# Fitting a helical minibinder to a DUF2691 protein

A valine ends the chain of the target, a DUF2691 domain-containing protein from Exiguobacterium, and it sits right in the binding site. The rest of the site is a spread of loops and strands rich in acidic and aromatic residues, against which a 65-residue minibinder lays two helices. Every structure and every effect on binding described here is a computer prediction, not a measurement.

Target sequence: MKNRNYSVFIRQLSYDKVERGDSMSLRGVSFEIPNESGRILIDILSAIELKAYDWFLRNFDFPIQTMDGELYDSLEEFSVDQNVTGRELAKWLRGPSNYLIFAELFAFQSGQTEEVGMTYEWFQESNCHIAILIYDCTYVDIYCKEQHVSEAFYENAVKRGYTRIEWVTDDNDPRTRLSV

Starting binder: MTEEEEIRADTKMKLRMRKKYLKKTQTQLNDIKDSNSKKDIEQKKLYKFLIKVAKRRIKKLEAQL

Modelled complex:
Amino acid sequence: MKNRNYSVFIRQLSYDKVERGDSMSLRGVSFEIPNESGRILIDILSAIELKAYDWFLRNFDFPIQTMDGELYDSLEEFSVDQNVTGRELAKWLRGPSNYLIFAELFAFQSGQTEEVGMTYEWFQESNCHIAILIYDCTYVDIYCKEQHVSEAFYENAVKRGYTRIEWVTDDNDPRTRLSV
Amino acid sequence: MTEEEEIRADTKMKLRMRKKYLKKTQTQLNDIKDSNSKKDIEQKKLYKFLIKVAKRRIKKLEAQL
């Protein structure tokens, strides 16, 4: 008999959808991260095989921290909106400790990048598989095309002790723009 | 809406978010301004840095308008 895991109950919520274009579609997951320096973005992304994707990075405020504890403004390296491979992203994120203020990340299956839009409707219609919005050093909203990916982010958030972990659905999500 | 109008609206939204974040962080710094605890000394350093970053980002966004 399985433990009373929230992911099991949420999978059943997703199964409540009615075939007539059910509005109970799971969009993703949201949670709050600690407001502190560290390697929180690589920790969030450990829920998936980030190297399997090509990424578009947009609107980063992502200072790095030296071994002496000073925060360096390396925003110049991250301030350019750009496509990067998952391997490049993994390499950057395993580097020095950092502070995650604002970020927008968009994942595509390898070779399938396209111009990144501004809306959830664009996300739904595009080849983008994962959209991650991070803001105010605290809030993380993750949108996934596939339910099992949303579940992976949810379970990782639980494991890491993040707070206010919630499913994002068609019924409860007021967001129309994928930009912070 | 045109692409240029969407970009401008997005920039204005981002500017509002950063200004709100700046004010919140300035308030947090002020709340501990007179504390000399080791924890608050380190926290003041963090808030001062975050204020600097926010101001630079705000200036950059304002230049796009």
């Amino acid at each position: 008999m399985k433990n009373r895991n929230y992911s099991v109950f949420i999978r059943q919520l997703s199964y409540d959808k009615v075939e007539r274009g059910d509005s109970m579609s799971l969009r993703g997951v949201s949670f709050e991260i600690p407001n502190e320096s560290g390697r929180i973005l690589i920790d969030i992304l450990s829920a998936i095989e980030l190297k399997a994707y090509d990424w578009f990075l947009r609107n980063f405020d992502f200072p790095i921290q030296t071994m002496d504890g000073e925060l360096y403004d390396s925003l110049e390296e991250f301030s350019v909106d750009q496509n990067v491979t998952g391997r490049e992203l993994a390499k950057w994120l395993r580097g020095p400790s950092n502070y995650l203020i604002f970020a927008e990340l968009f994942a595509f299956q390898s070779g399938q990048t396209e111009e990144v839009g501004m809306t959830y409707e664009w996300f739904q219609e595009s080849n983008c598989h994962i959209a991650i919005l991070i803001y105010d050093c605290t809030y993380v909203d993750i949108y996934c095309k596939e339910q099992h990916v949303s579940e992976a982010f949810y379970e990782n958030a639980v494991k890491r002790g993040y707070t206010r972990i919630e499913w994002v659905t068609d019924d409860n999500d007021p967001r129309t723009r994928l930009s912070v | 809406m045109t692409e240029e109008e969407e970009i401008r609206a997005d920039t204005k939204m981002k500017l509002r978010m950063r200004k709100k974040y700046l004010k919140k962080t300035q308030t947090q710094l002020n709340d501990i301004k007179d504390s000399n605890s080791k924890k608050d000394i380190e926290q003041k350093k963090l808030y001062k840095f975050l204020i600097k970053v926010a101001k630079r980002r705000i200036k950059k966004l304002e230049a796009q308008l």

Each variant adds one mutation to the reference, meaning the best binder so far.

## The target's tail and the loop around N59

What happens to binding when the binder carries R18->Y? It probably deteriorates. In the first helix, the arginine hydrogen-bonds to the target's N59 and the backbone of its terminal V180. Tyrosine still lies against target F102 but bonds to D61 instead, and binder D10 loses its contacts with target M118, R177 and S179. The new bond apparently cannot cover those losses.

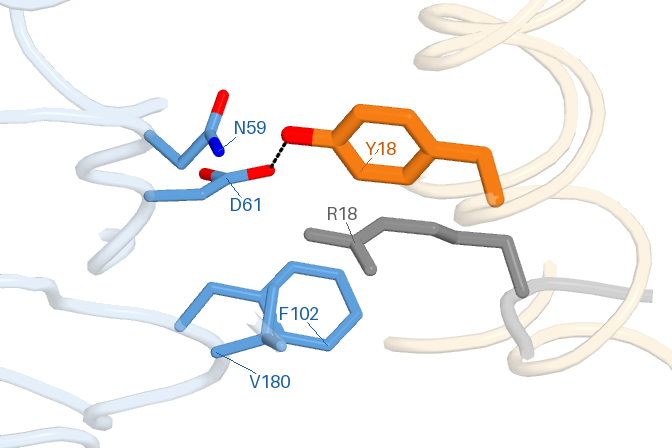
R18->Y, with the old side chain in gray, the new one in orange, and target N59, D61, F102 and V180 in blue. These views use one predicted model apiece and draw its polar contacts as dashes; the description keeps to bonds found in a majority of the models.

What does K14->S do to the interaction? It is predicted to loosen it greatly. The lysine forms a salt bridge with target E104, hydrogen-bonds to S179 and rests against N59 and V180. With serine, the binder cannot be placed reliably, which suggests that the long, positive side chain is an anchor.

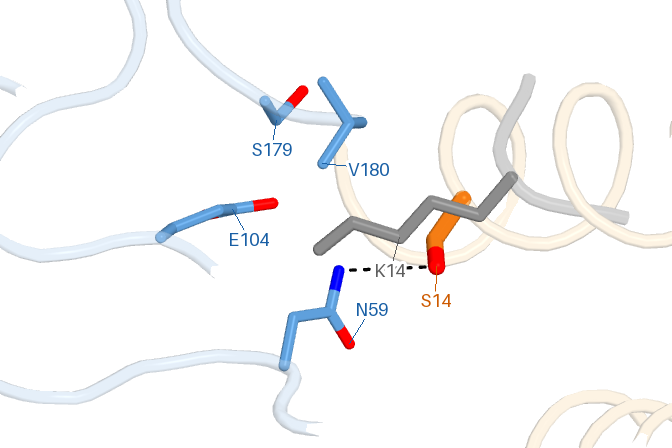
K14->S beside target N59, E104, S179 and V180.

If the reference acquires R57->N, which way does binding move? Downward, most likely. From the second helix, arginine hydrogen-bonds to target N59 and leans on D61, whereas the shorter asparagine bonds only to D61. The binder shifts, and its M13 leaves target S179 and V180, so arginine's reach may help position both helices.

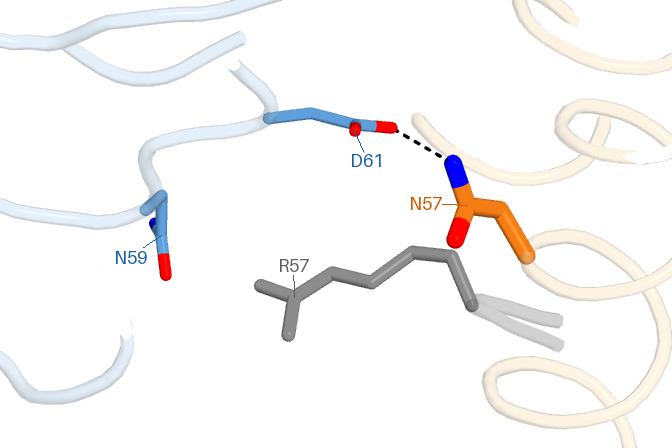
R57->N with target N59 and D61.

## The second helix and the target's D61 to D73 stretch

Would F49->Y hurt the binder's grip? No, it is predicted to improve it, and this variant becomes the reference. The ring stays against target P63 and L71 but trades Y72 for I101 as the binder resettles. Binder R18 and K45 gain salt bridges to target D136 and E70, respectively, and binder I7 meets target R177, while binder D10 loses its contacts. The benefit may come from this new seating as much as from the added hydroxyl.

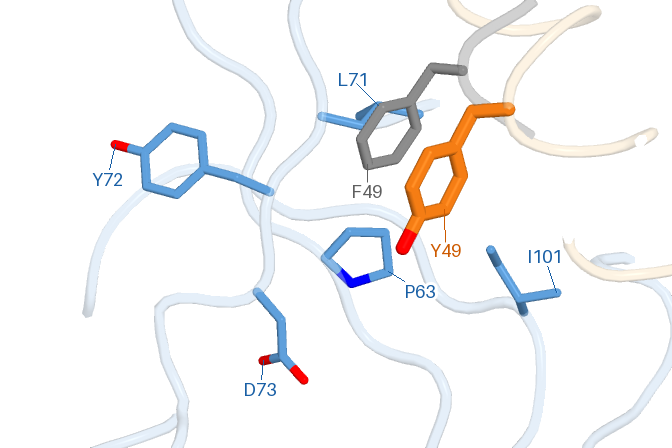
F49->Y among target P63, L71, Y72, D73 and I101.

What does Q43->M do to affinity? It lowers the predicted affinity. Neither side chain makes a lasting contact with the target from this second-helix position. The binder's distant I7 comes off target R177, but the local contacts offer no explanation.

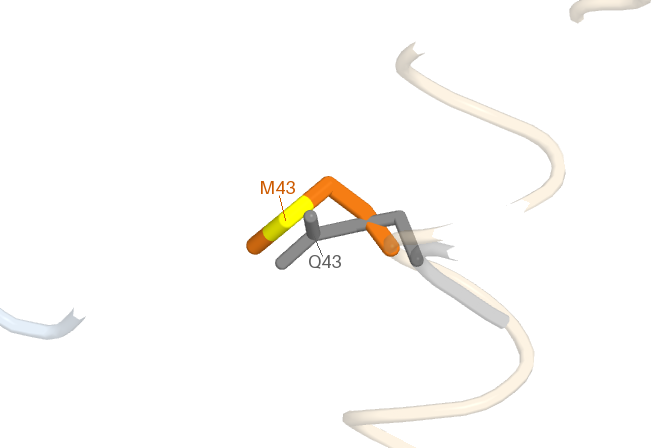
Q43->M, with no target residue near enough to draw.

How does binding respond to R56->K? It probably deteriorates. Lysine keeps the charge but loses arginine's salt bridge to target D61 and finds no other steady partner. Binder R57 also loses its bridge to D61, and binder V53 parts from target F102. Arginine's longer reach and broad charged tip seem to support this whole cluster.

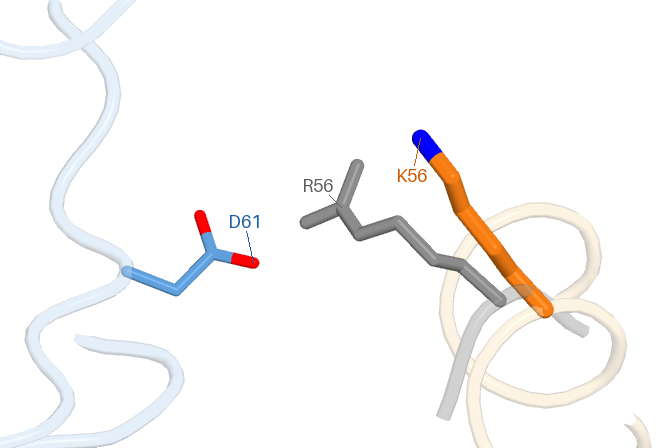
R56->K and target D61.

What does E42->I do to the interaction? It tightens the modelled interaction greatly, and the mutation joins Y49 in the reference. The glutamate only grazes target D68 and G69, while isoleucine settles against them, and binder K45 now also rests on target E70. A likely reason is that a negative charge has left an acidic neighborhood, with a nonpolar surface taking its place.

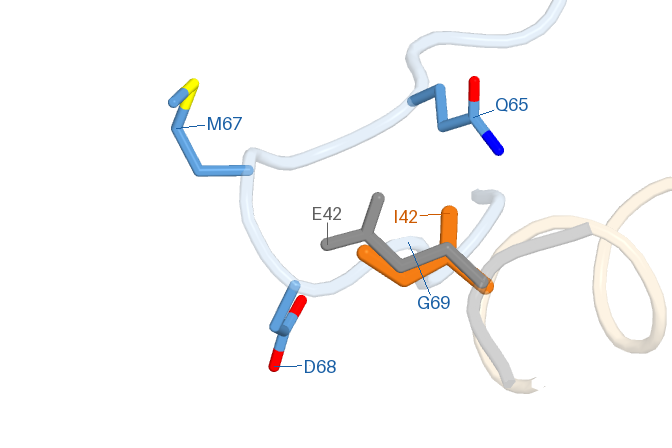
E42->I near target Q65, M67, D68 and G69.

## Around the target's F102, Y135 and D136

If this updated reference acquires R18->Y, where does binding go? Most likely down. By now the arginine forms a salt bridge with target D136. Tyrosine keeps the contact with F102 and bonds to the V180 backbone, but gives up the bridge, and binder Y21 slips off target C137. In both settings tried, a neutral ring seems a poor substitute for arginine.

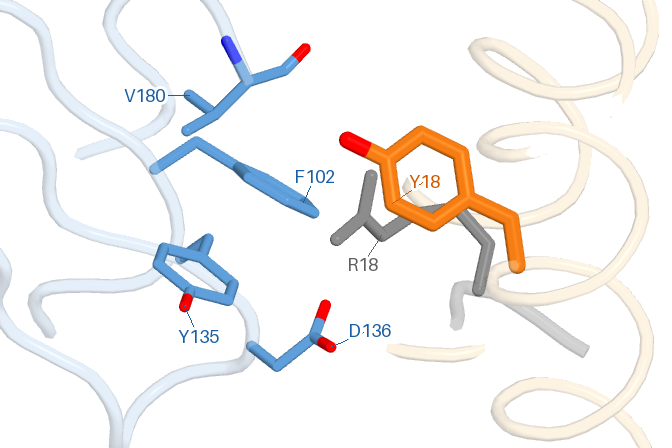
R18->Y with target F102, Y135, D136 and V180.

Would R57->N hurt the grip in this setting? Yes, it is expected to weaken binding severely. Here the arginine hydrogen-bonds to the side chain and backbone of target N59, pairs with D61 and lies against F102. Asparagine retains only the F102 contact, and binder V53 loses its own hold on that ring. A short, neutral amide apparently cannot tie this loop down.

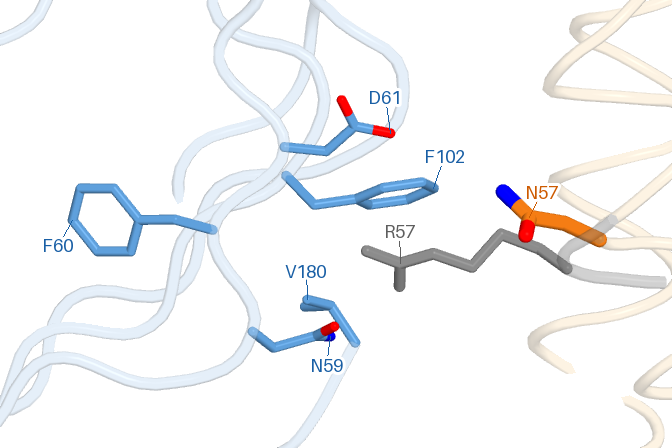
R57->N with target N59, F60, D61, F102 and V180.

How does M17->E affect affinity? The computed affinity falls. Methionine, in the first helix, rests on the ring of target Y135, while glutamate merely brushes Y135 and D136. The mutation probably pays both for lost nonpolar contact and for putting like charges together.

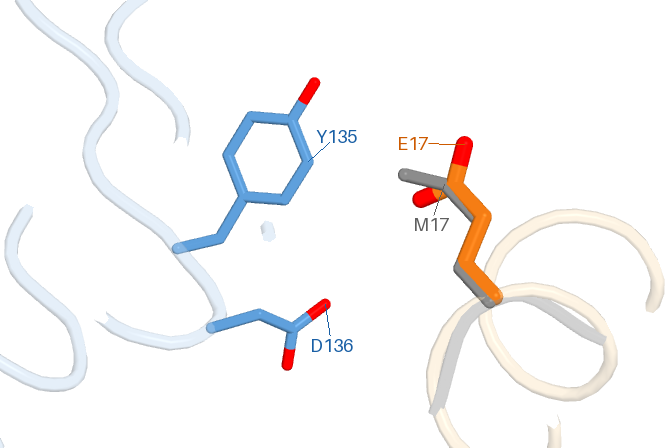
M17->E beside target Y135 and D136.

## The patch around the target's Y99

What happens to binding with L46->F? It probably deteriorates sharply. Both side chains reach from the second helix to target L71 and Y99, but with phenylalanine, binder I42 and K45 lose contacts with target D68, and binder Y21 leaves target C137. The rigid ring may be too bulky to let the surrounding interface close.

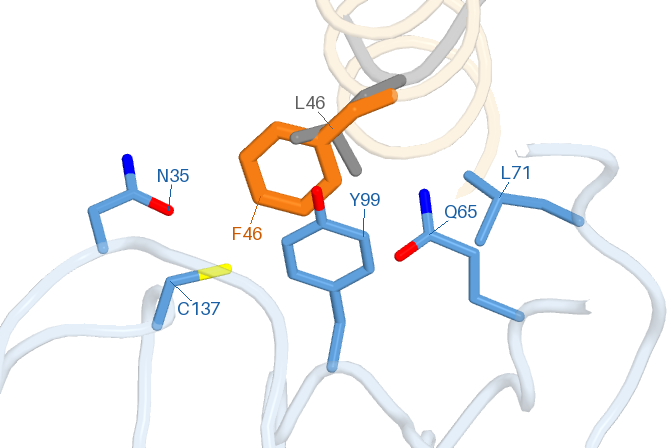
L46->F among target N35, Q65, L71, Y99 and C137.

What does L50->Q do to the interaction? It is predicted to tighten it, so Q50 is carried forward with I42 and Y49. Leucine touches target Y99, I101 and C137; glutamine gives up I101 and adds hydrogen bonds to N35 and Y99. Binder Y21 moves off target C137 to lie on Y139 and bond with T138 and the D136 backbone, although binder I42 loses its contacts with target D68 and G69. This partly polar spot may simply be a poor home for leucine.

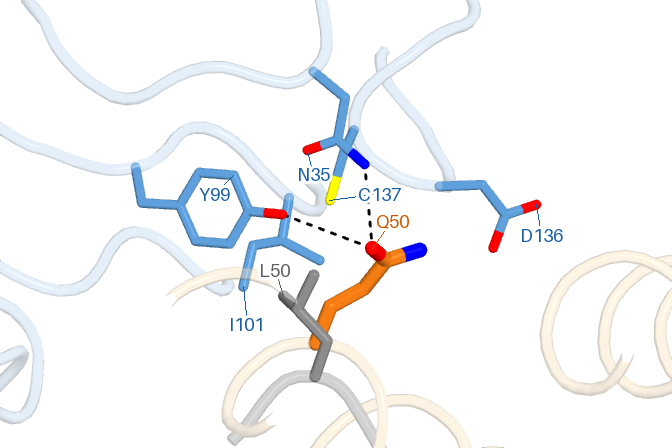
L50->Q with target N35, Y99, I101, D136 and C137.

If the reference then takes on Q50->A, which way does binding move? Probably nowhere, and the reference keeps glutamine. Alanine touches only target Y99, and binder Y21 returns from target T138 and Y139 to C137. Glutamine's hydrogen bonds therefore look dispensable, and its advantage may owe more to the removal of leucine.

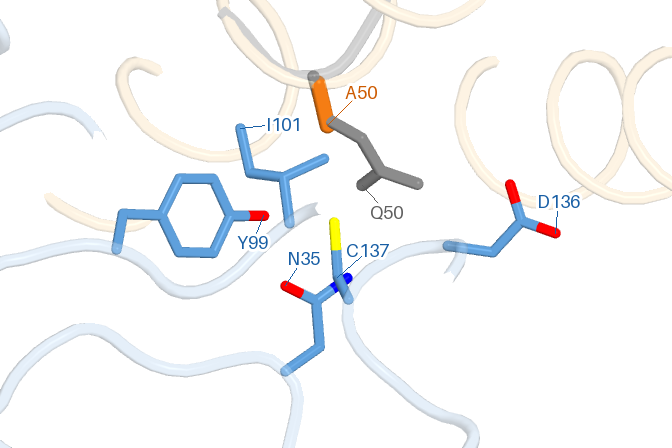
Q50->A with target N35, Y99, I101, D136 and C137.

Would Q50->D hurt the grip? No, predicted binding holds about steady, and the reference is unchanged. Aspartate stays against target Y99 and C137 without glutamine's hydrogen bonds, while binder Y21 trades target T138 and Y139 for a bond to N35. The position seems to accept small or polar side chains, even an acidic one.

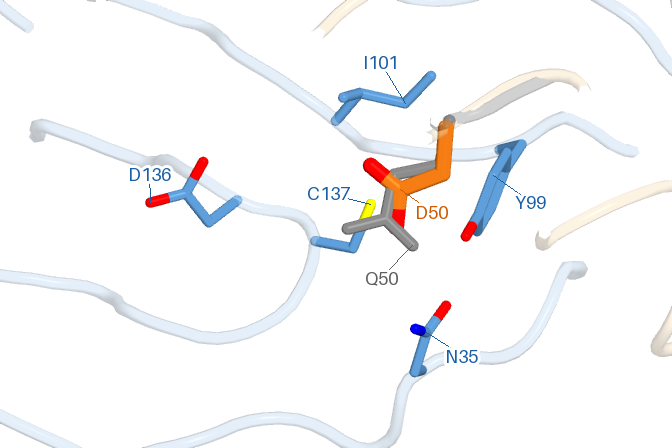
Q50->D with target N35, Y99, I101, D136 and C137.

## The target's S179 and L71 regions

What does K14->E do to affinity? It lowers the expected affinity steeply. The lysine hydrogen-bonds to target S179 and rests on V180, while glutamate hardly reaches V180. Along the first helix, binder I7 and D10 leave target R177 and binder M17 leaves target Y135, and new hydrogen bonds from binder L46 and Q50 do not compensate. Repulsion from the target's terminal carboxylate could contribute, but neutral serine also fares badly, so losing lysine itself probably matters.

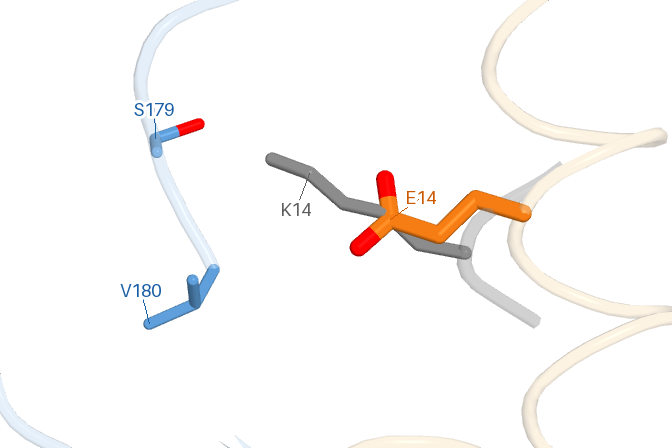
K14->E beside target S179 and V180.

What happens to binding when the binder carries Y49->W? It probably stays level, and tyrosine remains in the reference. At this stage tyrosine touches target P63, L71 and I101 and hydrogen-bonds to D73. Tryptophan spreads over P63, L71, Y72 and D73, while binder K45 loses its bond to the target's D68 backbone. The broader ring may offset the lost hydrogen bonds.

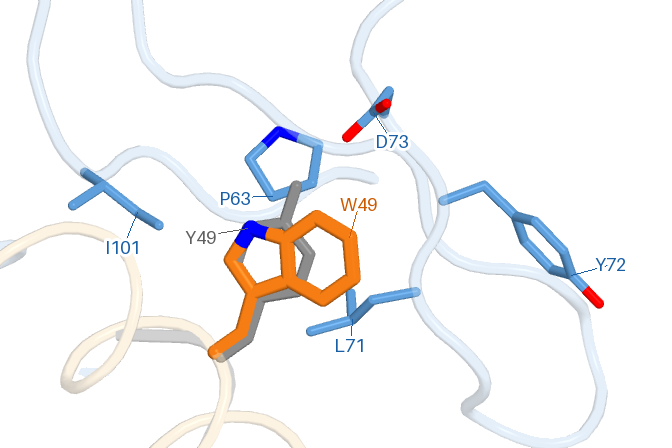
Y49->W among target P63, L71, Y72, D73 and I101.

## What this surface asks of a binder

The best design combines E42->I, F49->Y and L50->Q. It is predicted to bind far better than the starting binder, and its interface is modelled with confidence.

Best binder: MTEEEEIRADTKMKLRMRKKYLKKTQTQLNDIKDSNSKKDIIQKKLYKYQIKVAKRRIKKLEAQL

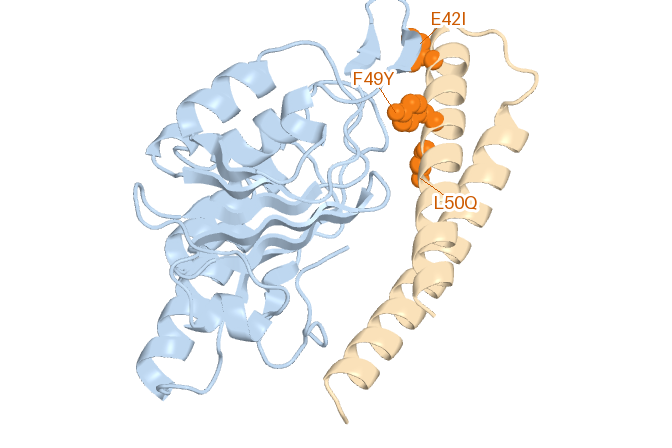
The whole complex, with the target in pale blue, the binder in pale orange and the side chains that differ from the start as orange spheres.

The predictions favor long, positive side chains facing the target's acidic loops and tail: binder K14 at target S179 and V180, binder R18 at target D136, and binder R56 and R57 at target D61. Charge alone may not suffice, since lysine falls short at position 56.

They also favor well-fitted nonpolar side chains, with binder M17 on target Y135 and binder L46 on target L71 and Y99. Binder position 49 does best with an aromatic ring bearing a polar group, either tyrosine or tryptophan. Position 50 is more forgiving, with glutamine preferred to leucine and roughly matched by alanine or aspartate. At position 42, isoleucine far outdoes glutamate, although its direct contacts do not persist in the best design.

The choices they disfavor in the binder are glutamate at 14, 17 or 42, short side chains at 14 or 57, tyrosine at 18, phenylalanine at 46 and, for unclear reasons, methionine at 43.